# A nanobody against an Ig-like domain of VSIG10L2

A tryptophan stood out on one strand of the target site, within reach of the nanobody's CDR1 and CDR3 loops. The target was an Ig-like domain of human V-set and immunoglobulin domain-containing protein 10-like 2. All structures and outcomes here came from computation, not from experiments.

Target sequence: PALAPPALCTVMLWEPLGRPTCWSTATMGDQFIMLSCEWPGGEPPATLGWLDEQQQPLGGSSSSMAVHLLQAQEDLAGREFTCRGTHLLRTPDPHCHLQLE

Starting nanobody: QLQLQESGPGLVKPSETLSLTCTVSGGSVSSSNVYWGWIRQPPGKGLEWIGHIFYDGRTAYNPSLENRVTISVDTSKNQFSLKLSSVTAADTAVYYCARFPIVRGGRIGKDVRGQGTLVTVSS

The two are predicted to dock like this:
């Protein structure tokens, strides 16, 4: 914490640790599946977003954590979703892949 | 056996702050590998995630609400809470508090949630 904030002479940026992690939760009596992804710790915070199997966005981007709600359907088992993390100090963009069971 | 119960006013005037508390019994709000959150469902509409708080105090909020939402934990009372400021009629919804597990590997964790409480924003 001795690193100075970007206020006077020094701008300090750092990357989040590791890579995004992701998971899923059934909620509302299994009517919905909540996709969750986090990648905390960066300055600036990482930007996260969920993608479907066709790599199309499932919603807007979020800071440090992304959550997307899916209506539960019979065809979700086996479907793949990808959480993509973007941070100016991390290239290439890391991903967390989630295949629903 | 873990139970969650929402409490707070059922009617809030426009521009005021909606304030709800979730009381956790049969478990600890400080448990690891879980997080505590709020979701809502406006009448006739889909479910909306509001935000959550981890046991270590980190928070995450729905970007569409983050300017107006605060979620906090009171470990001494084994409770967590929601404050949503500057409400309008669009904030009328059934609000649920929940515990969400963190389960890796594509397995789907199960929430534990309260019964829900209707909050109506009306003059």

In the starting model, CDR3 paired backbone to backbone with target Ser24 and Ala26, just beyond that tryptophan, Trp23. CDR2 met target Glu38 and Met65, and framework side chains surrounded target Met28. Every swap was made in the binder, and each variant was compared with the reference, the best design up to that point.

## CDR1 and the face around target Trp23 and Met34

Phenylalanine in place of Tyr35 (CDR1), with isoleucine in place of Arg104 (CDR3), was predicted to be affinity-neutral. Losing the hydroxyl removed hydrogen bonds to target Trp23 and Ser36, but the ring still lay against target Trp23 and Met34, so those bonds apparently added little. Position 104 only grazed the target before and after.

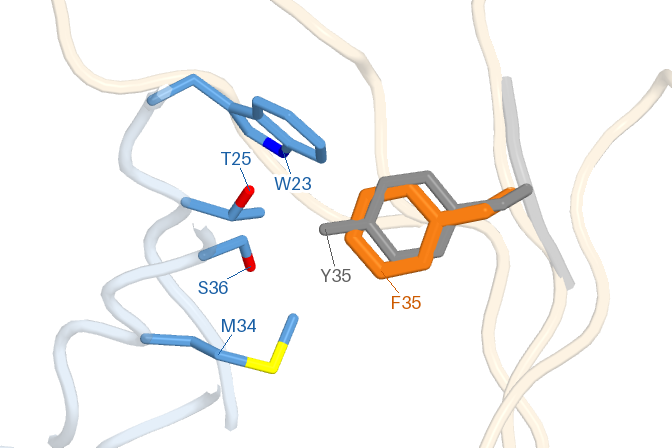
Phenylalanine (orange) in place of Tyr35 (gray), with target Trp23, Thr25, Met34 and Ser36 in blue. Only one of the repeated predictions is pictured each time, with dashes for its possible hydrogen bonds; the text counts only contacts that most of the models share.

Phenylalanine in place of Tyr35, now with proline in place of Arg104, seemed binding-neutral in the model. The ring packed as before, and proline made no lasting contact. The starting design remained the reference.

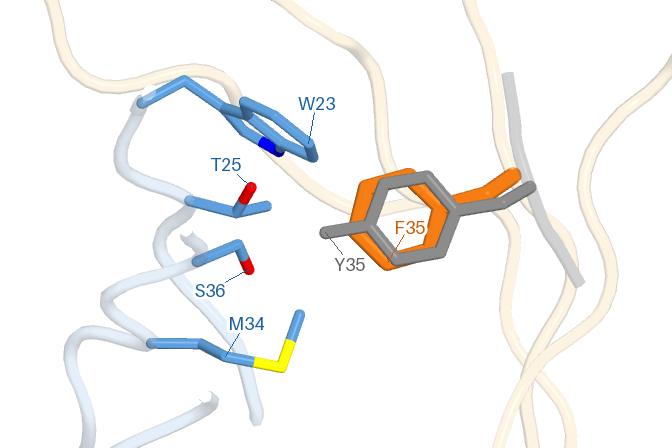
Phenylalanine in place of Tyr35, beside target Trp23, Met34 and Ser36.

Carrying asparagine in place of Asp56 (CDR2) and tyrosine in place of Phe100 (CDR3), the nanobody was predicted to bind more strongly and became the reference. Tyrosine kept the packing against target Thr25 and Met34 and added a hydrogen bond to target Thr27. Position 56 had no persistent contact, but it lost a charge, so neither swap could take sole credit.

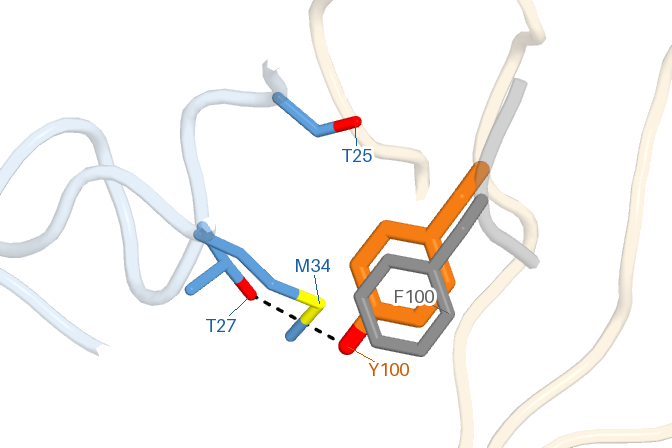
Tyrosine in place of Phe100, with target Thr25, Thr27 and Met34.

With threonine in place of Tyr35, the binder's hold was expected to tighten, and the swap was carried forward. The short side chain gave up tyrosine's contacts with target Trp23 and Ser36. Meanwhile, binder His52 settled against target Met65 and binder Pro101 against target Thr25. Removing the ring may have let these neighbors seat better, which phenylalanine would not have allowed.

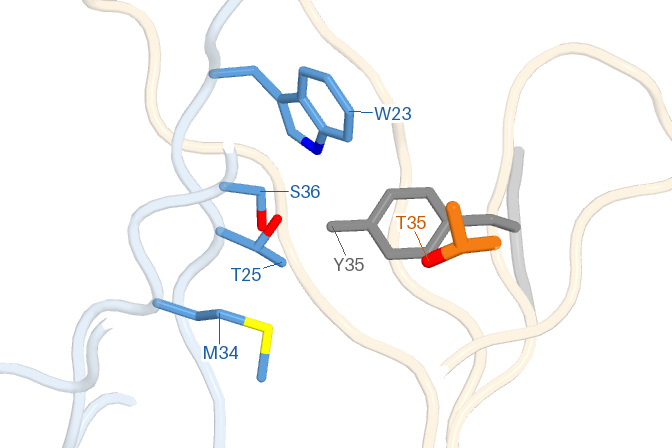
Threonine in place of Tyr35, near target Trp23, Met34 and Ser36.

## CDR3 along the target strand

After threonine in place of Ile108 and glycine in place of Asp111, the modelled interface was about as stable as before, and the reference stood. Threonine traded contact with target Ile33 and Leu100 for a hydrogen bond to target Ser24. Glycine kept the backbone bond to target Ala26 but lost aspartate's bonds to target Thr27 and Met28. Gains and losses may have cancelled.

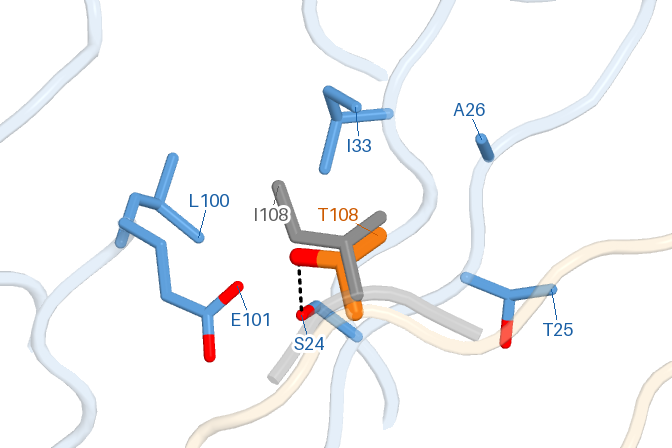
Threonine in place of Ile108, with target Ser24, Ala26, Ile33 and Leu100.

Glutamine in place of Gly109, with isoleucine in place of Asp111, sharply reduced predicted affinity. Both original residues had hydrogen-bonded to the target strand's backbone, and the variant could not be placed reliably. A side chain at 109 may have crowded that pairing, while isoleucine could not supply aspartate's polar contacts.

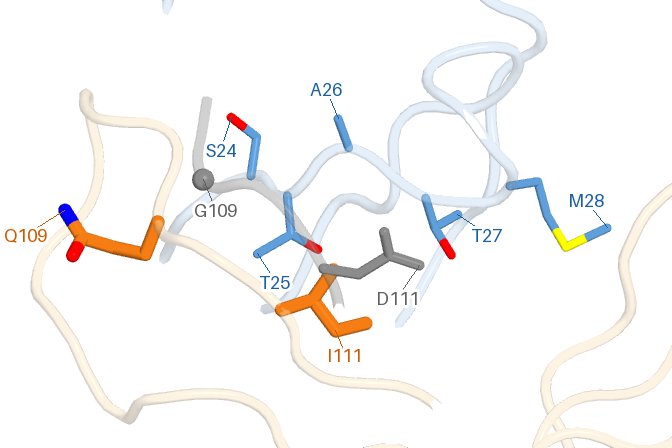
Glutamine in place of Gly109 and isoleucine in place of Asp111, along target Ser24 to Met28.

Aspartate in place of Gly109, with arginine in place of Asp111, was computed to be strongly affinity-reducing. Again, no dependable binding mode emerged. Charged replacements fared as poorly as neutral ones, suggesting that this stretch needed a particular fit, although the two positions' effects could not be separated.

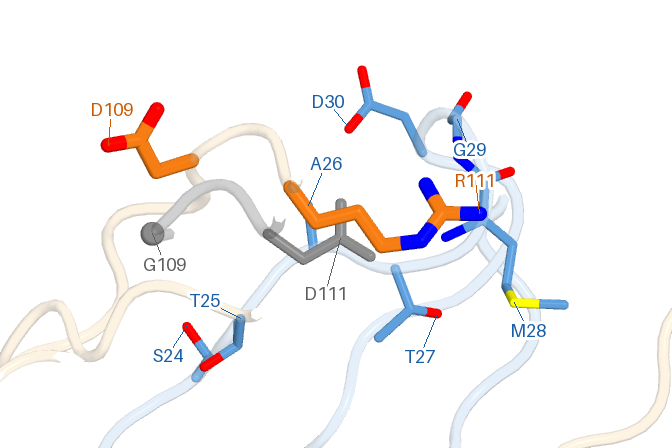
Aspartate in place of Gly109 and arginine in place of Asp111, along target Ser24 to Asp30.

Histidine in place of Arg107 seemed to leave predicted binding about the same and was not kept. The backbone hydrogen bond to target Ser24 survived, as it needed no particular side chain. Histidine also touched and hydrogen-bonded to target Glu101, without evident benefit.

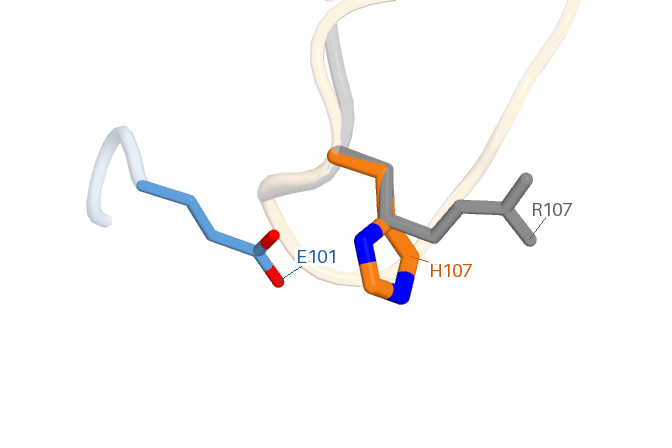
Histidine in place of Arg107, beside target Glu101.

Carrying aspartate in place of Gly105 and serine in place of Gly106, the binder was predicted to be little different from the reference, which stayed. Position 105 lost a glancing touch on target Leu98. At 106, another hydrogen bond to target Glu101 replaced the backbone pairing with it, suggesting an adaptable part of the loop.

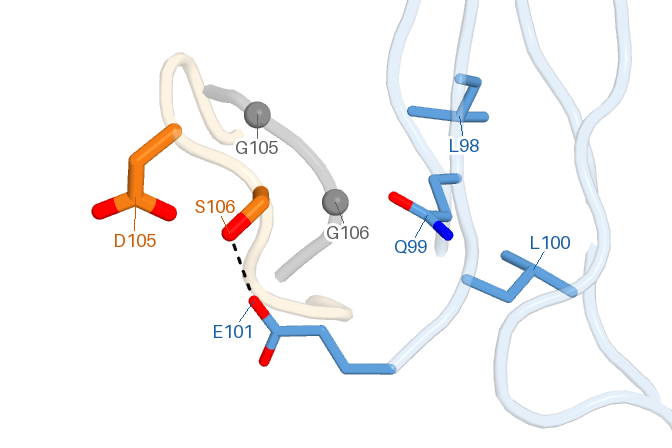
Aspartate in place of Gly105 and serine in place of Gly106, near target Leu98 to Glu101.

With arginine in place of Tyr100 and serine in place of Gly106, the binder's hold was expected to loosen greatly. The model found no trustworthy arrangement for the complex. Since Ser106 had just been tolerated, the likelier cause was a flexible, charged side chain where an aromatic ring had covered target Thr25 and Met34.

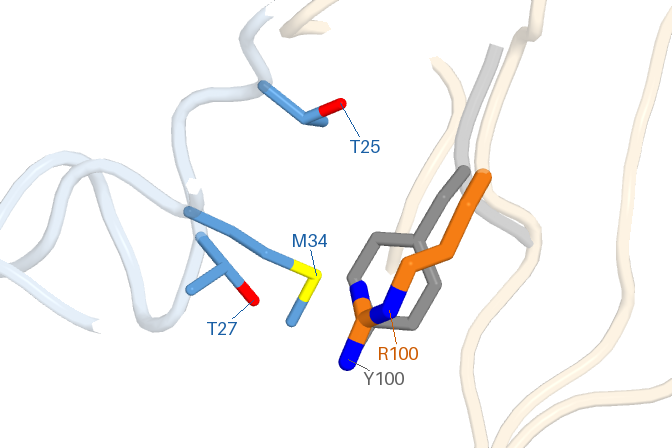
Arginine in place of Tyr100, laid onto the earlier design's pose, with target Thr25, Thr27 and Met34.

After histidine in place of Ile108, the computed interface was plausibly as stable as before, and isoleucine stayed. The ring kept contact with target Thr25, Ala26 and Ile33, and touched target Ser24 instead of Leu100. The position evidently did not require a purely hydrophobic residue.

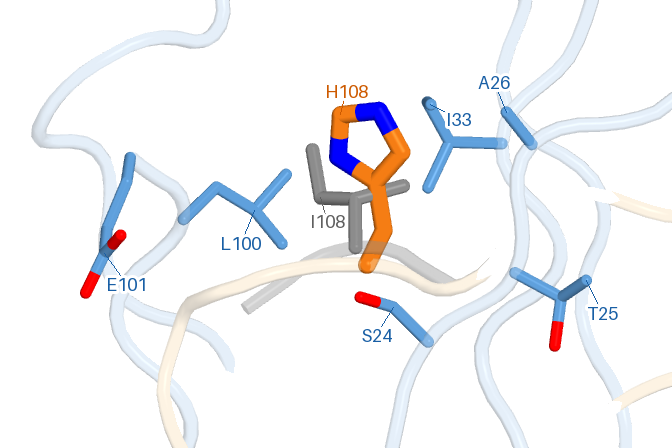
Histidine in place of Ile108, with target Ser24 to Ala26, Ile33 and Leu100.

Phenylalanine in place of Tyr100, with threonine in place of Ile108, enhanced predicted affinity and gave a new reference. The restored phenylalanine covered target Thr25 and Met34, where tyrosine had by then lost its bond to target Thr27. Threonine again hydrogen-bonded to target Ser24, this time with binder Asp111 intact. That may explain the difference from its earlier showing, but neither swap was tested alone.

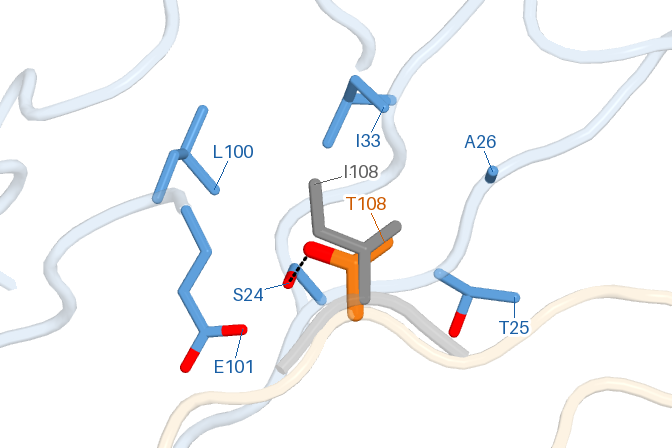
Threonine in place of Ile108, beside target Ser24, Thr25, Ala26 and Ile33.

## The patch around target Glu38 and the neighboring strand

Leucine in place of His52 (CDR2), with tyrosine in place of Ile102 (CDR3), was predicted to be affinity-reducing. The binder shifted, and position 52 met target Leu69 instead of Met65. Tyrosine kept contact with target Trp23, reached target Met65 and hydrogen-bonded to target Glu38, but these additions apparently did not make up for the altered pose.

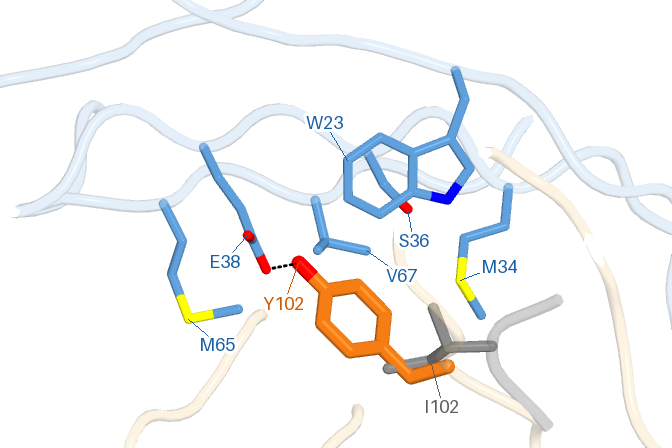
Tyrosine in place of Ile102, with the old binder laid onto the new pose, near target Trp23, Glu38 and Met65.

Tryptophan in place of Phe100, with arginine in place of Ile102, seemed to hurt modelled binding. Both kept their predecessors' packing partners, while tryptophan added a hydrogen bond to target Thr27 and arginine a salt bridge to target Glu38. However, binder Ile39 left target Met28, and binder Arg104 lost a bond to target Thr21. The extra bulk may have disturbed the wider fit.

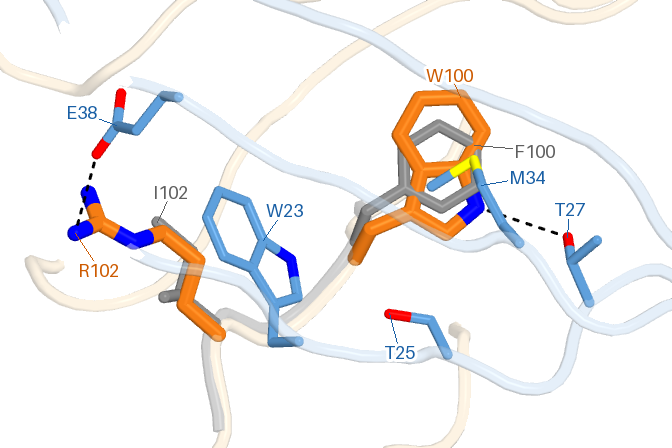
Tryptophan in place of Phe100 and arginine in place of Ile102, with target Trp23, Thr27, Met34 and Glu38.

Carrying methionine in place of Phe54 (CDR2) and leucine in place of Gly109, the nanobody was predicted to be a far weaker binder. Phenylalanine had rested on target Glu38 and Met65, whereas methionine only brushed the glutamate. Leucine kept the backbone bond to target Ala26 but lost the one to Ser24. Either loss could have contributed.

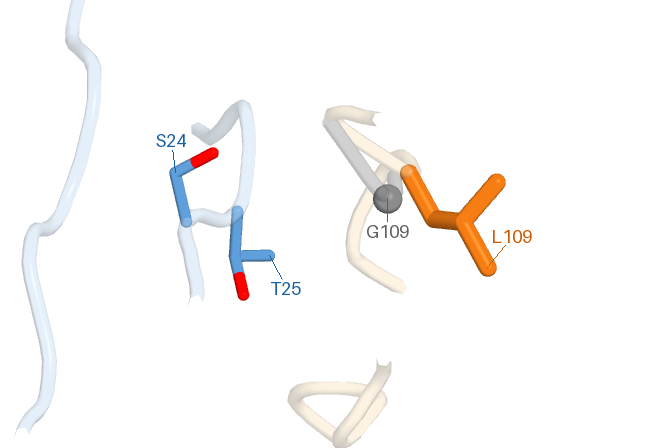
Leucine in place of Gly109, beside target Ser24 and Thr25.

With glutamate in place of Ile102 and arginine in place of Asp111, the binder's hold was expected to loosen severely. No reliable complex was obtained. Glutamate may have been repelled by target Glu38, and the long, positive arginine probably fitted poorly where aspartate had bonded to target Thr27.

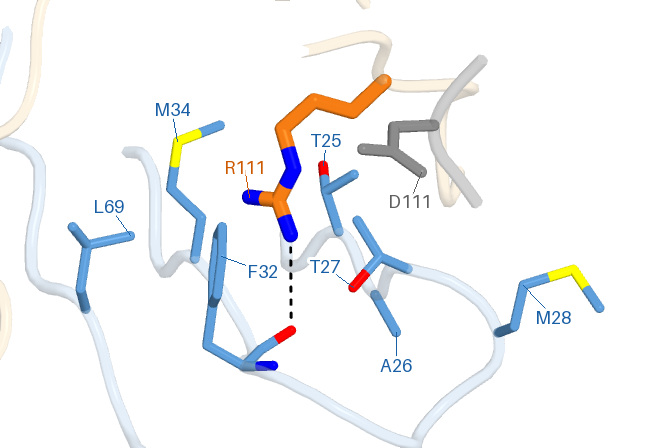
Arginine in place of Asp111, near target Ala26, Thr27 and Met28.

After glutamate in place of Thr108, the modelled interface was much less stable. Glutamate still lay along target Ser24 to Ala26, but its hydrogen bond went to the alanine's backbone instead of the serine. Isoleucine and histidine had been tolerated without that serine bond, so the cost of partly burying a negative charge was the more plausible explanation.

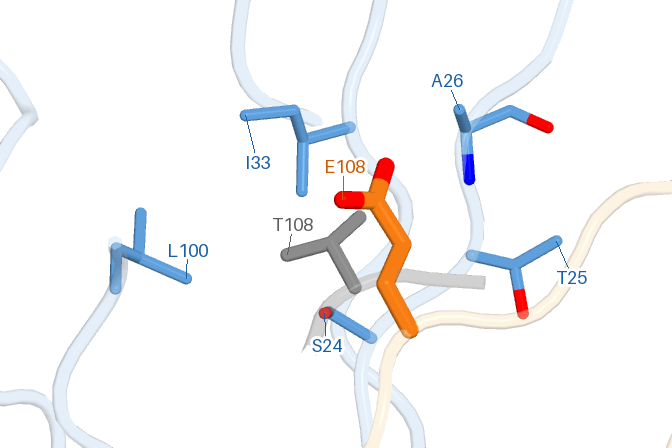
Glutamate in place of Thr108, with target Ser24, Thr25, Ala26 and Ile33.

Serine in place of Gly106, with glycine in place of Asp111, greatly reduced predicted affinity. Position 106 remained peripheral, while position 111 kept its backbone bond but lost contact with target Thr27. That loss was the likelier cause. In the earlier, neutral variant with Gly111, binder Tyr100 had bonded to target Thr27, which Phe100 could not do here.

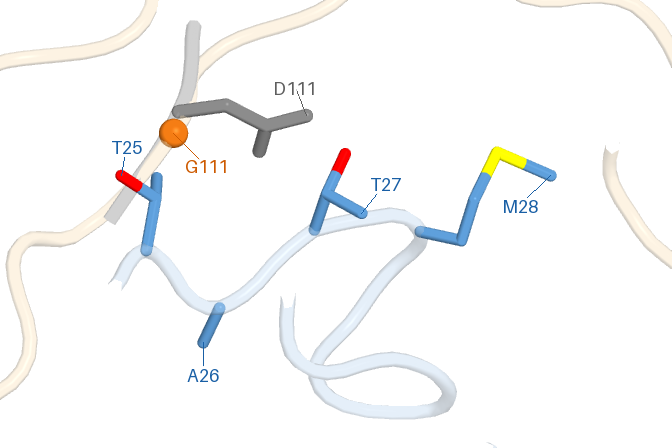
Glycine in place of Asp111, along target Thr25 to Met28.

Tryptophan in place of Ile102 was computed to be strongly affinity-reducing. The indole retained contact with target Trp23 and gained a hydrogen bond to target Glu38. However, target Thr25 lost its packing with binder Phe100 and its hydrogen bond with the backbone of binder Pro101, suggesting that the large ring displaced the start of CDR3.

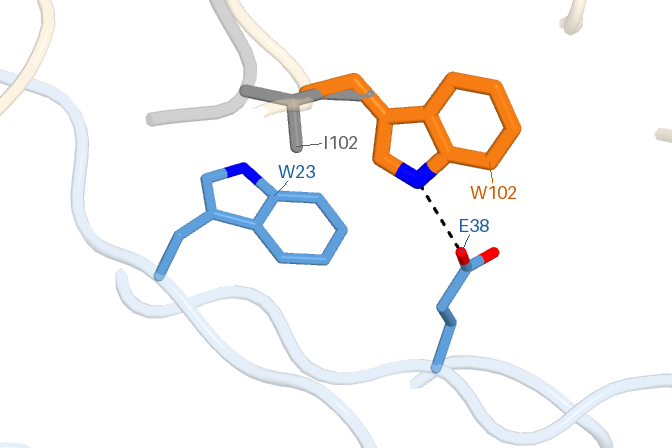
Tryptophan in place of Ile102, with target Trp23 and Glu38.

## The whole interface

The best design carried threonine in place of Tyr35, asparagine in place of Asp56 and threonine in place of Ile108. It was predicted to bind far better than the starting nanobody, with a confidently modelled interface.

Final nanobody: QLQLQESGPGLVKPSETLSLTCTVSGGSVSSSNVTWGWIRQPPGKGLEWIGHIFYNGRTAYNPSLENRVTISVDTSKNQFSLKLSSVTAADTAVYYCARFPIVRGGRTGKDVRGQGTLVTVSS

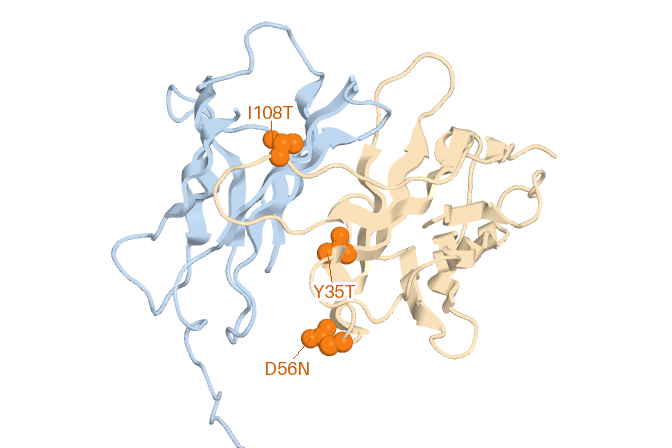
The final complex, with the target in pale blue, the binder in pale orange and the side chains that differ from the start as orange spheres.

The predictions favored a CDR3 paired closely with target Ser24 to Thr27. On the binder, that meant a small, uncharged hydrogen-bonding residue at 108, glycine at 109 and aspartate at 111, although the last two were only ever changed alongside other swaps. They also favored a single aromatic ring at 100, compact isoleucine at 102 against target Trp23, and threonine over a ring at 35.

Around this core, binder Ile39, Leu47, Tyr96 and Arg113 enclosed target Met28, and binder His52 and Phe54 covered target Met65. Binder Arg58 and Lys110, which were never varied, formed salt bridges with target Glu38 and Asp30, respectively. Binder positions 104 to 107 appeared more tolerant of change.

The predictions disfavored glutamate at 108 and tryptophan at 102, along with variants that put a side chain at 109, a charge at 100 or 102, or a bulky residue at 111. Extra hydrogen bonds or salt bridges were no guarantee of better predicted binding when the surrounding fit was disturbed.